Client: The target is a putative bacterial esterase: MGHIGIEFIEKGSDFLRATLPVDQRTVQPMGILHGGASVVLAETLGSVASHLAIDDTHYAVGLEINANHIKSAREGLVTGMVTTVHLGKRTHVWDISIRNGKNQLICVSRLTMAILVVS

The starting nanobody is: DVQLVESGGGLVQPGGSLRLSCAASGFTASIAAMGWFRQAPGKEREFIGAILSFGGPTYYEVSEKGRFTISRDNSKNTLYLQMNSLRPEDTAVYYCAASYRVTLYTGYPYWGQGTLVTVSS

Consultant: All structures and binding changes here are computed predictions, not laboratory measurements.

Client: Numbering each chain sequentially, does the nanobody's Gly55→Ala variant bind more tightly or more loosely than the start?

Consultant: More loosely, by prediction. The mutation adds a methyl group in CDR2, the second binding loop. Neither version settles into a reliable position on the target, so contacts cannot explain the difference. The starting sequence remains the working design.

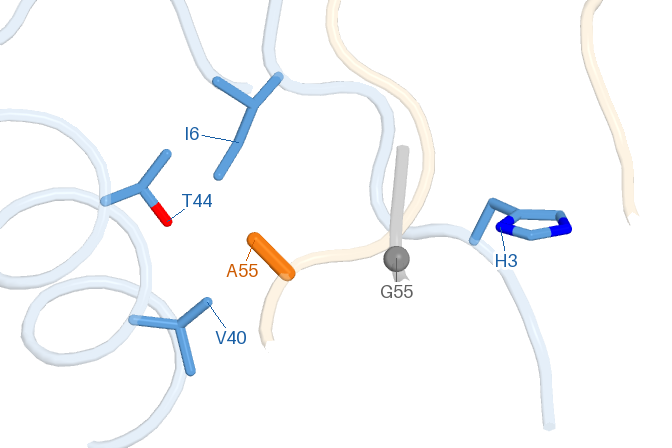
Gly55→Ala, with the old side chain gray, the new one orange, and target His3, Ile6, Val40 and Thr44 blue. Only one of the repeated predictions is pictured each time, with dashes for its possible hydrogen bonds; the text follows the consensus of the predictions, so the two can differ.

Client: Does Pro57→Ala, also in CDR2, damage the interface?

Consultant: No, it is predicted to benefit binding. With proline the nanobody's placement is uncertain, whereas Ala57 rests against target Ile6 and Phe8. A methyl group suits these nonpolar neighbours, and removing proline's ring may let the backbone adjust to them. Ala57 enters the working design.

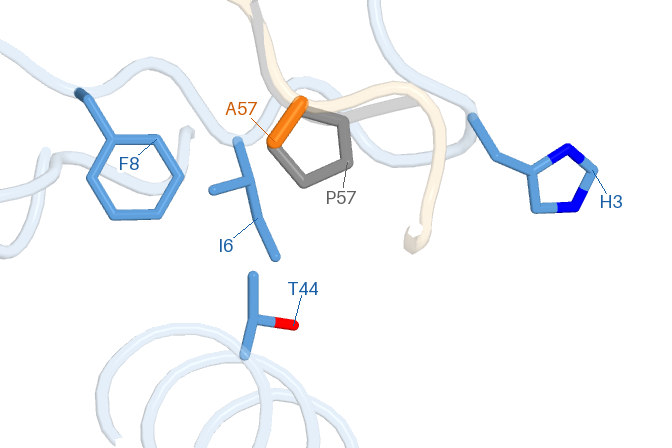
Pro57→Ala, with target His3, Ile6, Phe8 and Thr44.

Client: True or false: the CDR2 variant Phe54→Ile would outperform the working design.

Consultant: True, it is expected to bind better. Phe54 touches only target Ser47, while the isoleucine lies across Thr44, Ser47 and Val48 on a target helix. Its compact, branched shape seems to follow that surface better than a flat ring does. The mutation is kept.

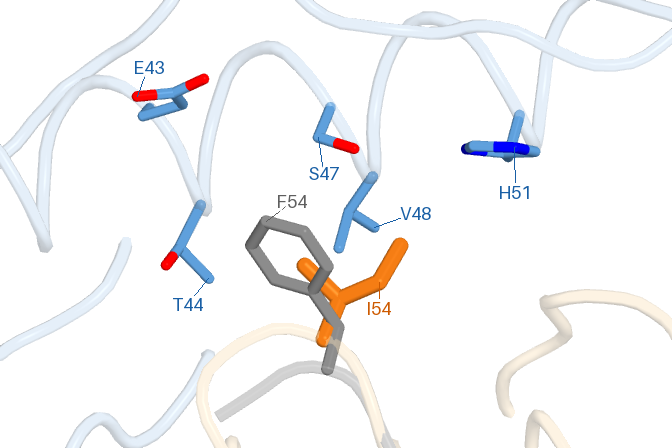
Phe54→Ile, with target Glu43, Thr44, Ser47, Val48 and His51.

Client: Is Ile54→Tyr at the same position harmful or helpful to the complex?

Consultant: Harmful, as modelled. Tyrosine still touches target Thr44 and Ser47 and adds a hydrogen bond to Ser47, but it loses target Val48, as does the binder's Leu52. The new bond apparently cannot repay the lost nonpolar packing, so isoleucine stays.

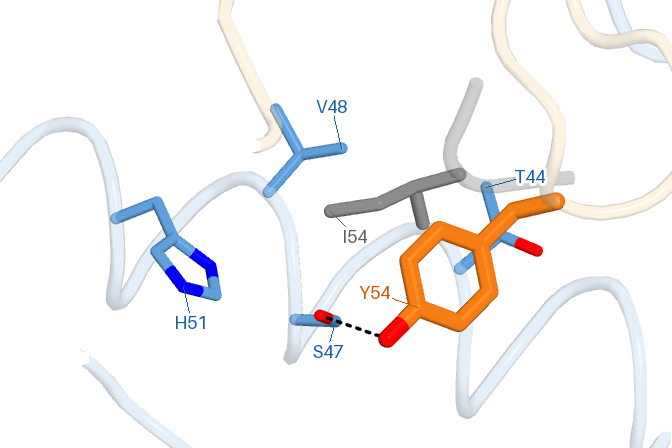
Ile54→Tyr, with target Thr44, Ser47, Val48 and His51.

Client: What consequence does Ala57→Ile have for binding?

Consultant: Predicted binding becomes much weaker. Alanine fits against target Ile6 and Phe8, but with isoleucine the nanobody has no dependable placement. Since alanine also beats proline, this spot probably has room for only a small side chain, however well a larger one matches its nonpolar character. Ala57 is retained.

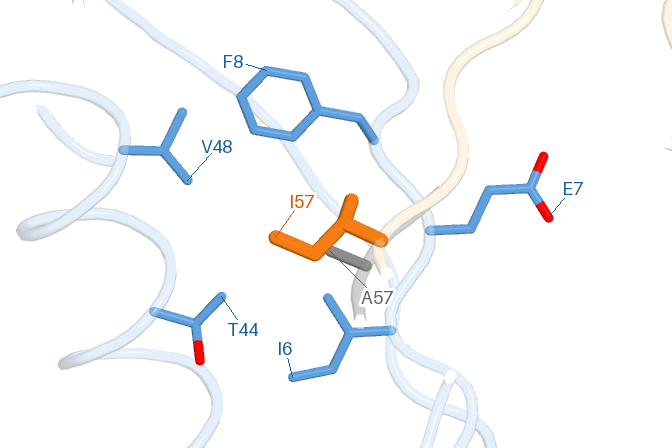
Ala57→Ile, with target Ile6, Glu7, Phe8, Thr44 and Val48.

Client: Describe the change in predicted affinity from Leu52→Asn in CDR2.

Consultant: Predicted affinity falls sharply. The binder's Leu52 touches target Phe8 and Val48, bridging a strand and a helix, and with asparagine the arrangement of the complex becomes uncertain. The two residues are similar in size, so the likely problem is placing a polar amide between hydrophobic side chains. Leucine stays.

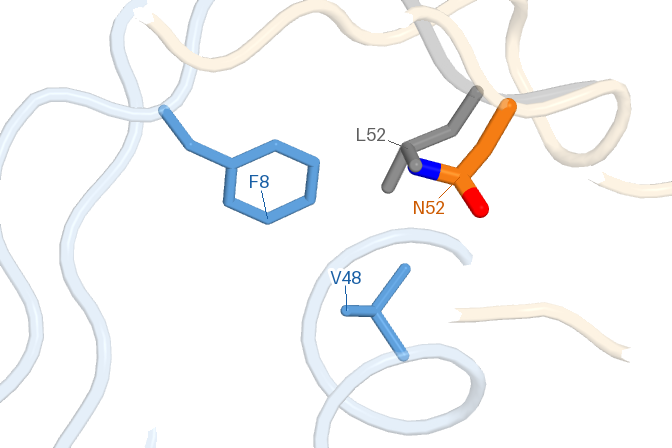
Leu52→Asn, with target Phe8 and Val48.

Client: Does the Ile54→Leu variant bind more tightly or more loosely than the working design?

Consultant: More loosely, according to the prediction. Isoleucine reaches target Thr44, Ser47 and Val48, while leucine keeps only Val48. The two are isomers, which points to shape: branching next to the backbone seems to cover this helix better than either leucine or the aromatic rings can. The working design keeps isoleucine.

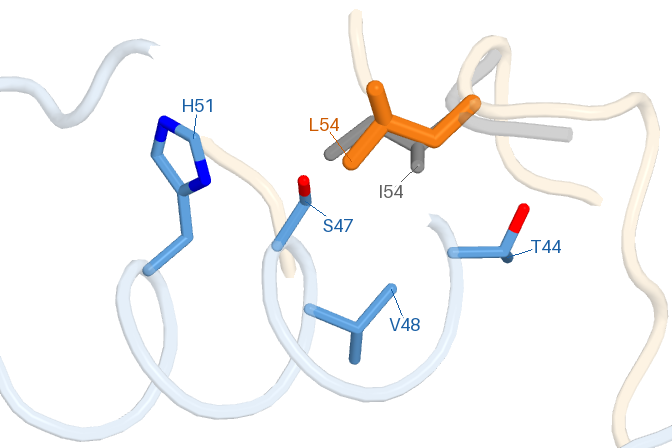
Ile54→Leu, with target Thr44, Ser47, Val48 and His51.

Client: Does Tyr59→Asp in CDR2 damage the interface?

Consultant: Yes, predicted binding suffers badly. Tyr59 leans on target Phe8, and the aspartate variant cannot be placed with confidence. A short, charged side chain is probably a poor partner for that ring, since a carboxylate is costly to pull out of water. Tyr59 remains.

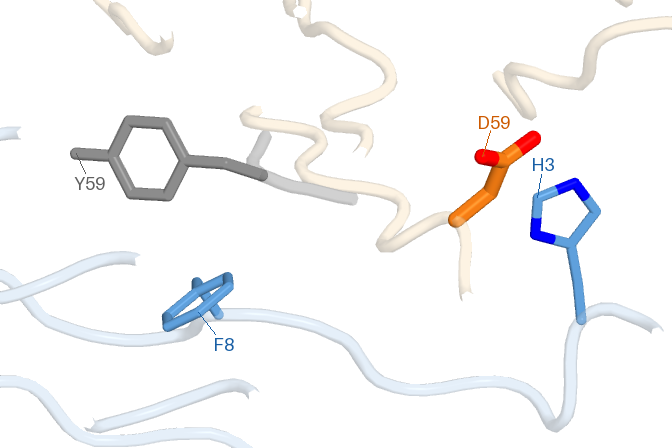
Tyr59→Asp, with the variant laid onto the earlier design's pose and target His3 and Phe8 drawn.

Client: True or false: the Gly55→Lys variant would outperform the working design.

Consultant: False, it is expected to underperform by a wide margin. Gly55 only grazes target His3, Ile6 and Thr44, yet with lysine no reliable complex emerges. Alanine also fares worse here, so the loop may need glycine's tiny size or its unusual backbone freedom. Glycine stays.

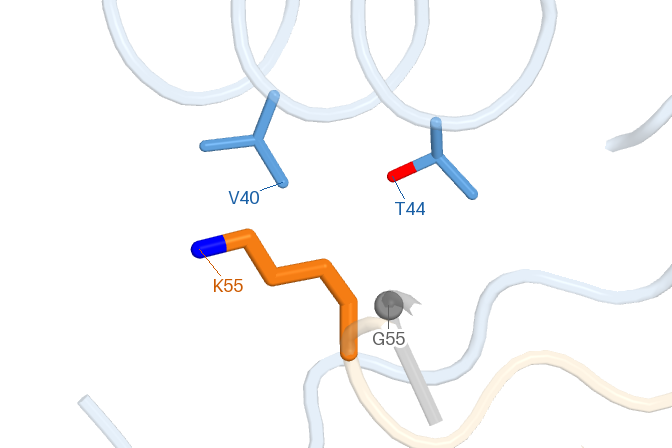
Gly55→Lys, with target Val40 and Thr44.

Client: Is Tyr105→Pro, in the third binding loop, CDR3, harmful or helpful?

Consultant: Neither; it is predicted to be roughly neutral. Tyrosine makes no lasting contact with the target, and nor does proline, which suggests that the ring contributes little to the interface. The working design is unchanged.

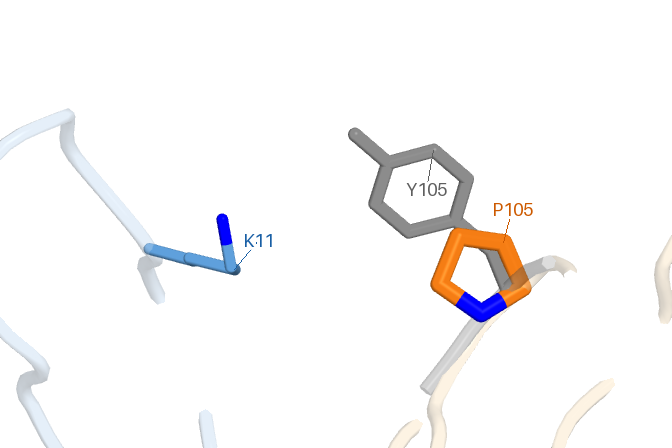
Tyr105→Pro, with target Lys11.

Client: What consequence does Tyr105→Asp have for binding?

Consultant: Modelled binding becomes stronger. Where tyrosine has no consistent partner, aspartate forms a salt bridge with Lys11 on the target's strand. Because replacing the ring with proline gains nothing, the benefit probably comes from pairing opposite charges. Asp105 joins the working design.

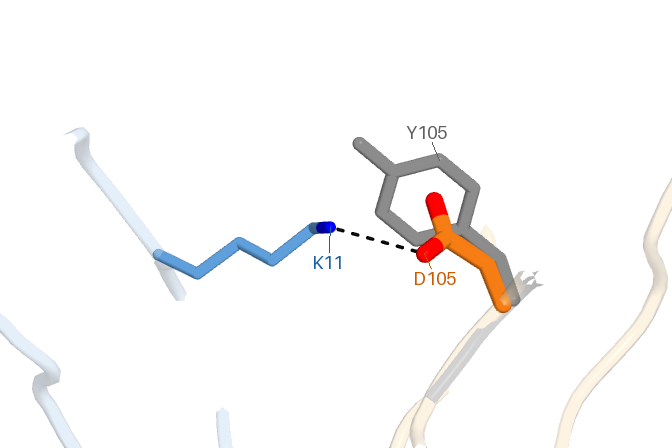
Tyr105→Asp, with target Lys11.

Client: Describe the change in predicted affinity from Tyr59→Leu.

Consultant: Predicted affinity holds steady. Leucine sits against target Phe8 just as tyrosine does. Set beside the aspartate variant at position 59, this suggests that the contact needs nonpolar surface, with the aromatic ring and hydroxyl optional. The working design keeps Tyr59.

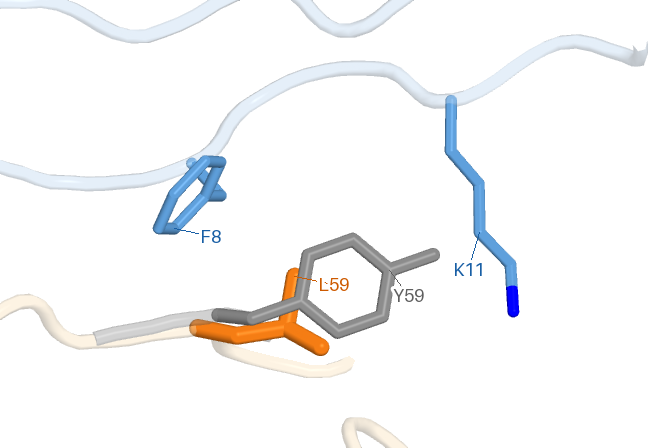
Tyr59→Leu, with target Phe8 and Lys11.

Client: Does the CDR2 variant Thr58→Val bind more tightly or more loosely?

Consultant: Neither; it is predicted to bind about as well. Both residues form backbone hydrogen bonds with the backbone of target Ile6 and Phe8, which may explain why the side chain can change. Valine also touches target Glu7, and binder Arg101 gains a hydrogen bond to the backbone of target Asp55, without a net benefit. Thr58 stays.

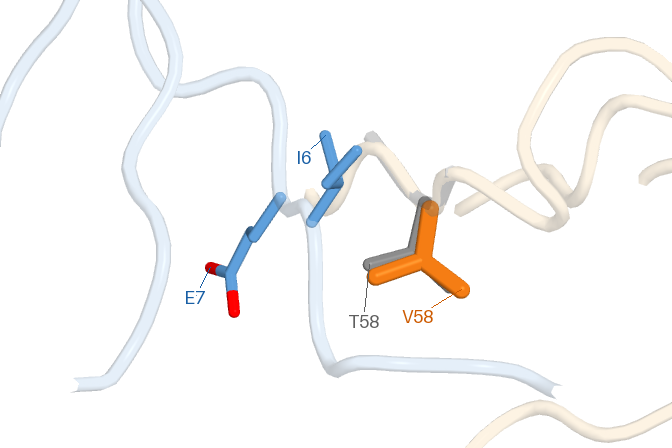
Thr58→Val, with target Ile6 and Glu7.

Client: Does Ala29→Phe, in the first binding loop, CDR1, damage the interface?

Consultant: Yes, binding is expected to suffer. Neither residue holds a contact with the target, so the effect looks indirect. Binder Leu52 loses target Val48, and binder Ile54 loses target Ser47 and Val48. Meanwhile, in CDR3, Arg101 gains hydrogen bonds to the backbone of target Asp55 and His58, and Leu104 reaches target Val48. The nanobody may shift toward CDR3 at the expense of more valuable CDR2 packing. Ala29 is retained.

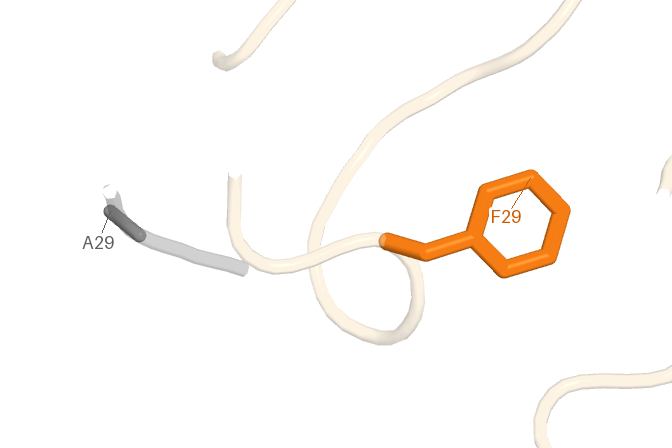
Ala29→Phe, with the old binder laid onto the new pose and no target residue close enough to draw.

Client: True or false: the Asp105→Glu variant would outperform the working design.

Consultant: False, the two tie in the prediction. Glutamate preserves the salt bridge to target Lys11, so charge seems to matter more than length, perhaps because lysine is flexible. Binder Arg101 also gains a hydrogen bond to the backbone of target Asp55, again with no evident advantage. Asp105 stays.

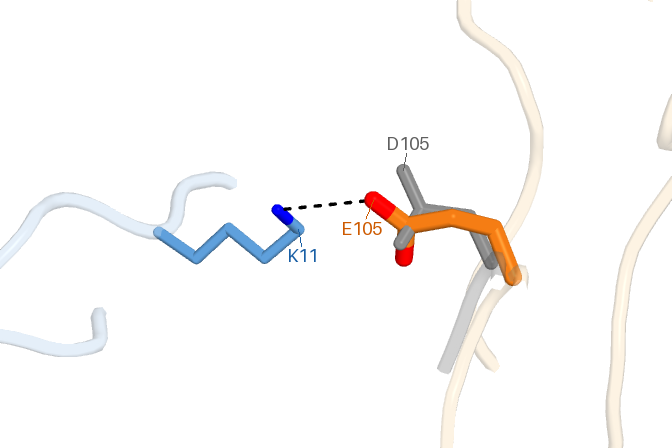
Asp105→Glu, with target Lys11.

Client: Is Leu52→Phe in the binder harmful or helpful to the complex?

Consultant: Harmful, by prediction. In the current working design the leucine touches target Val48, while phenylalanine meets target Phe8 instead. The ring keeps the nonpolar character that asparagine lacks, which may explain the smaller setback, but its shape appears less suited to the helix. Leucine is kept.

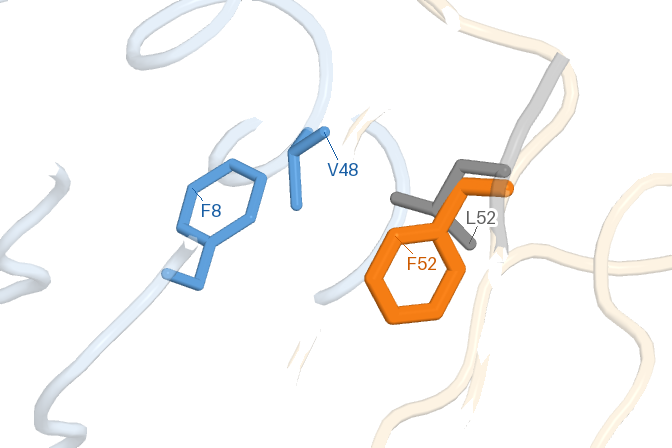
Leu52→Phe, with target Phe8 and Val48.

Client: Which design ranks best overall?

Consultant: The one carrying Phe54→Ile, Pro57→Ala and Tyr105→Asp. It is predicted to bind far better than the start, with a confidently modelled interface. Its sequence is: DVQLVESGGGLVQPGGSLRLSCAASGFTASIAAMGWFRQAPGKEREFIGAILSIGGATYYEVSEKGRFTISRDNSKNTLYLQMNSLRPEDTAVYYCAASYRVTLDTGYPYWGQGTLVTVSS

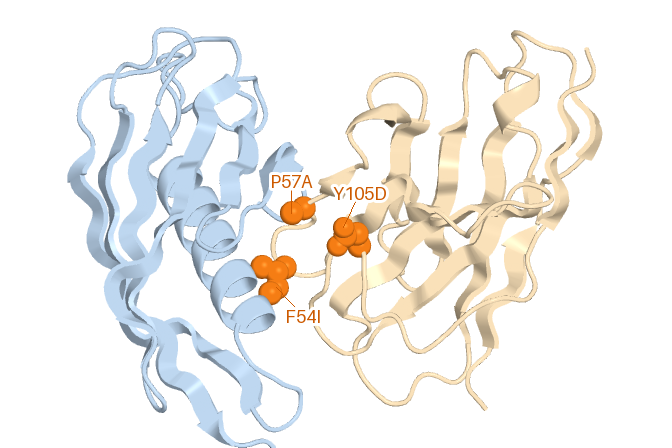
The whole final complex, with the target pale blue, the binder pale orange and the side chains that differ from the start as orange spheres.

Client: What does this target want from a binder?

Consultant: The predictions favor a closely fitted, largely nonpolar CDR2. Against the target's helix, they prefer leucine at binder position 52, touching Val48, and isoleucine at 54, spanning Thr44, Ser47 and Val48. Around target Ile6 and Phe8, they favor a small alanine at 57, backbone pairing from threonine or valine at 58, and tyrosine or leucine at 59.

Charge pairs accompany that core: an acidic residue at binder position 105 meets target Lys11, and framework Lys65 pairs with target Glu7, which framework Tyr60 also touches. In CDR3, Arg101 hydrogen-bonds to the backbone of target Ile54 and lies against target Asp55 and Asp56, Val102 covers target Val48 and His51, and Leu104 meets target Leu52. Of these binder positions only 105 is varied, so the others' preferences remain open.

The predictions argue against replacing Gly55, putting proline or bulk at 57, or placing asparagine at 52 or aspartate at 59 beside hydrophobic partners. They also disfavor aromatic rings at 29, 52 and 54, and even leucine at 54. On this surface, a nonpolar side chain appears to help only when its shape fits.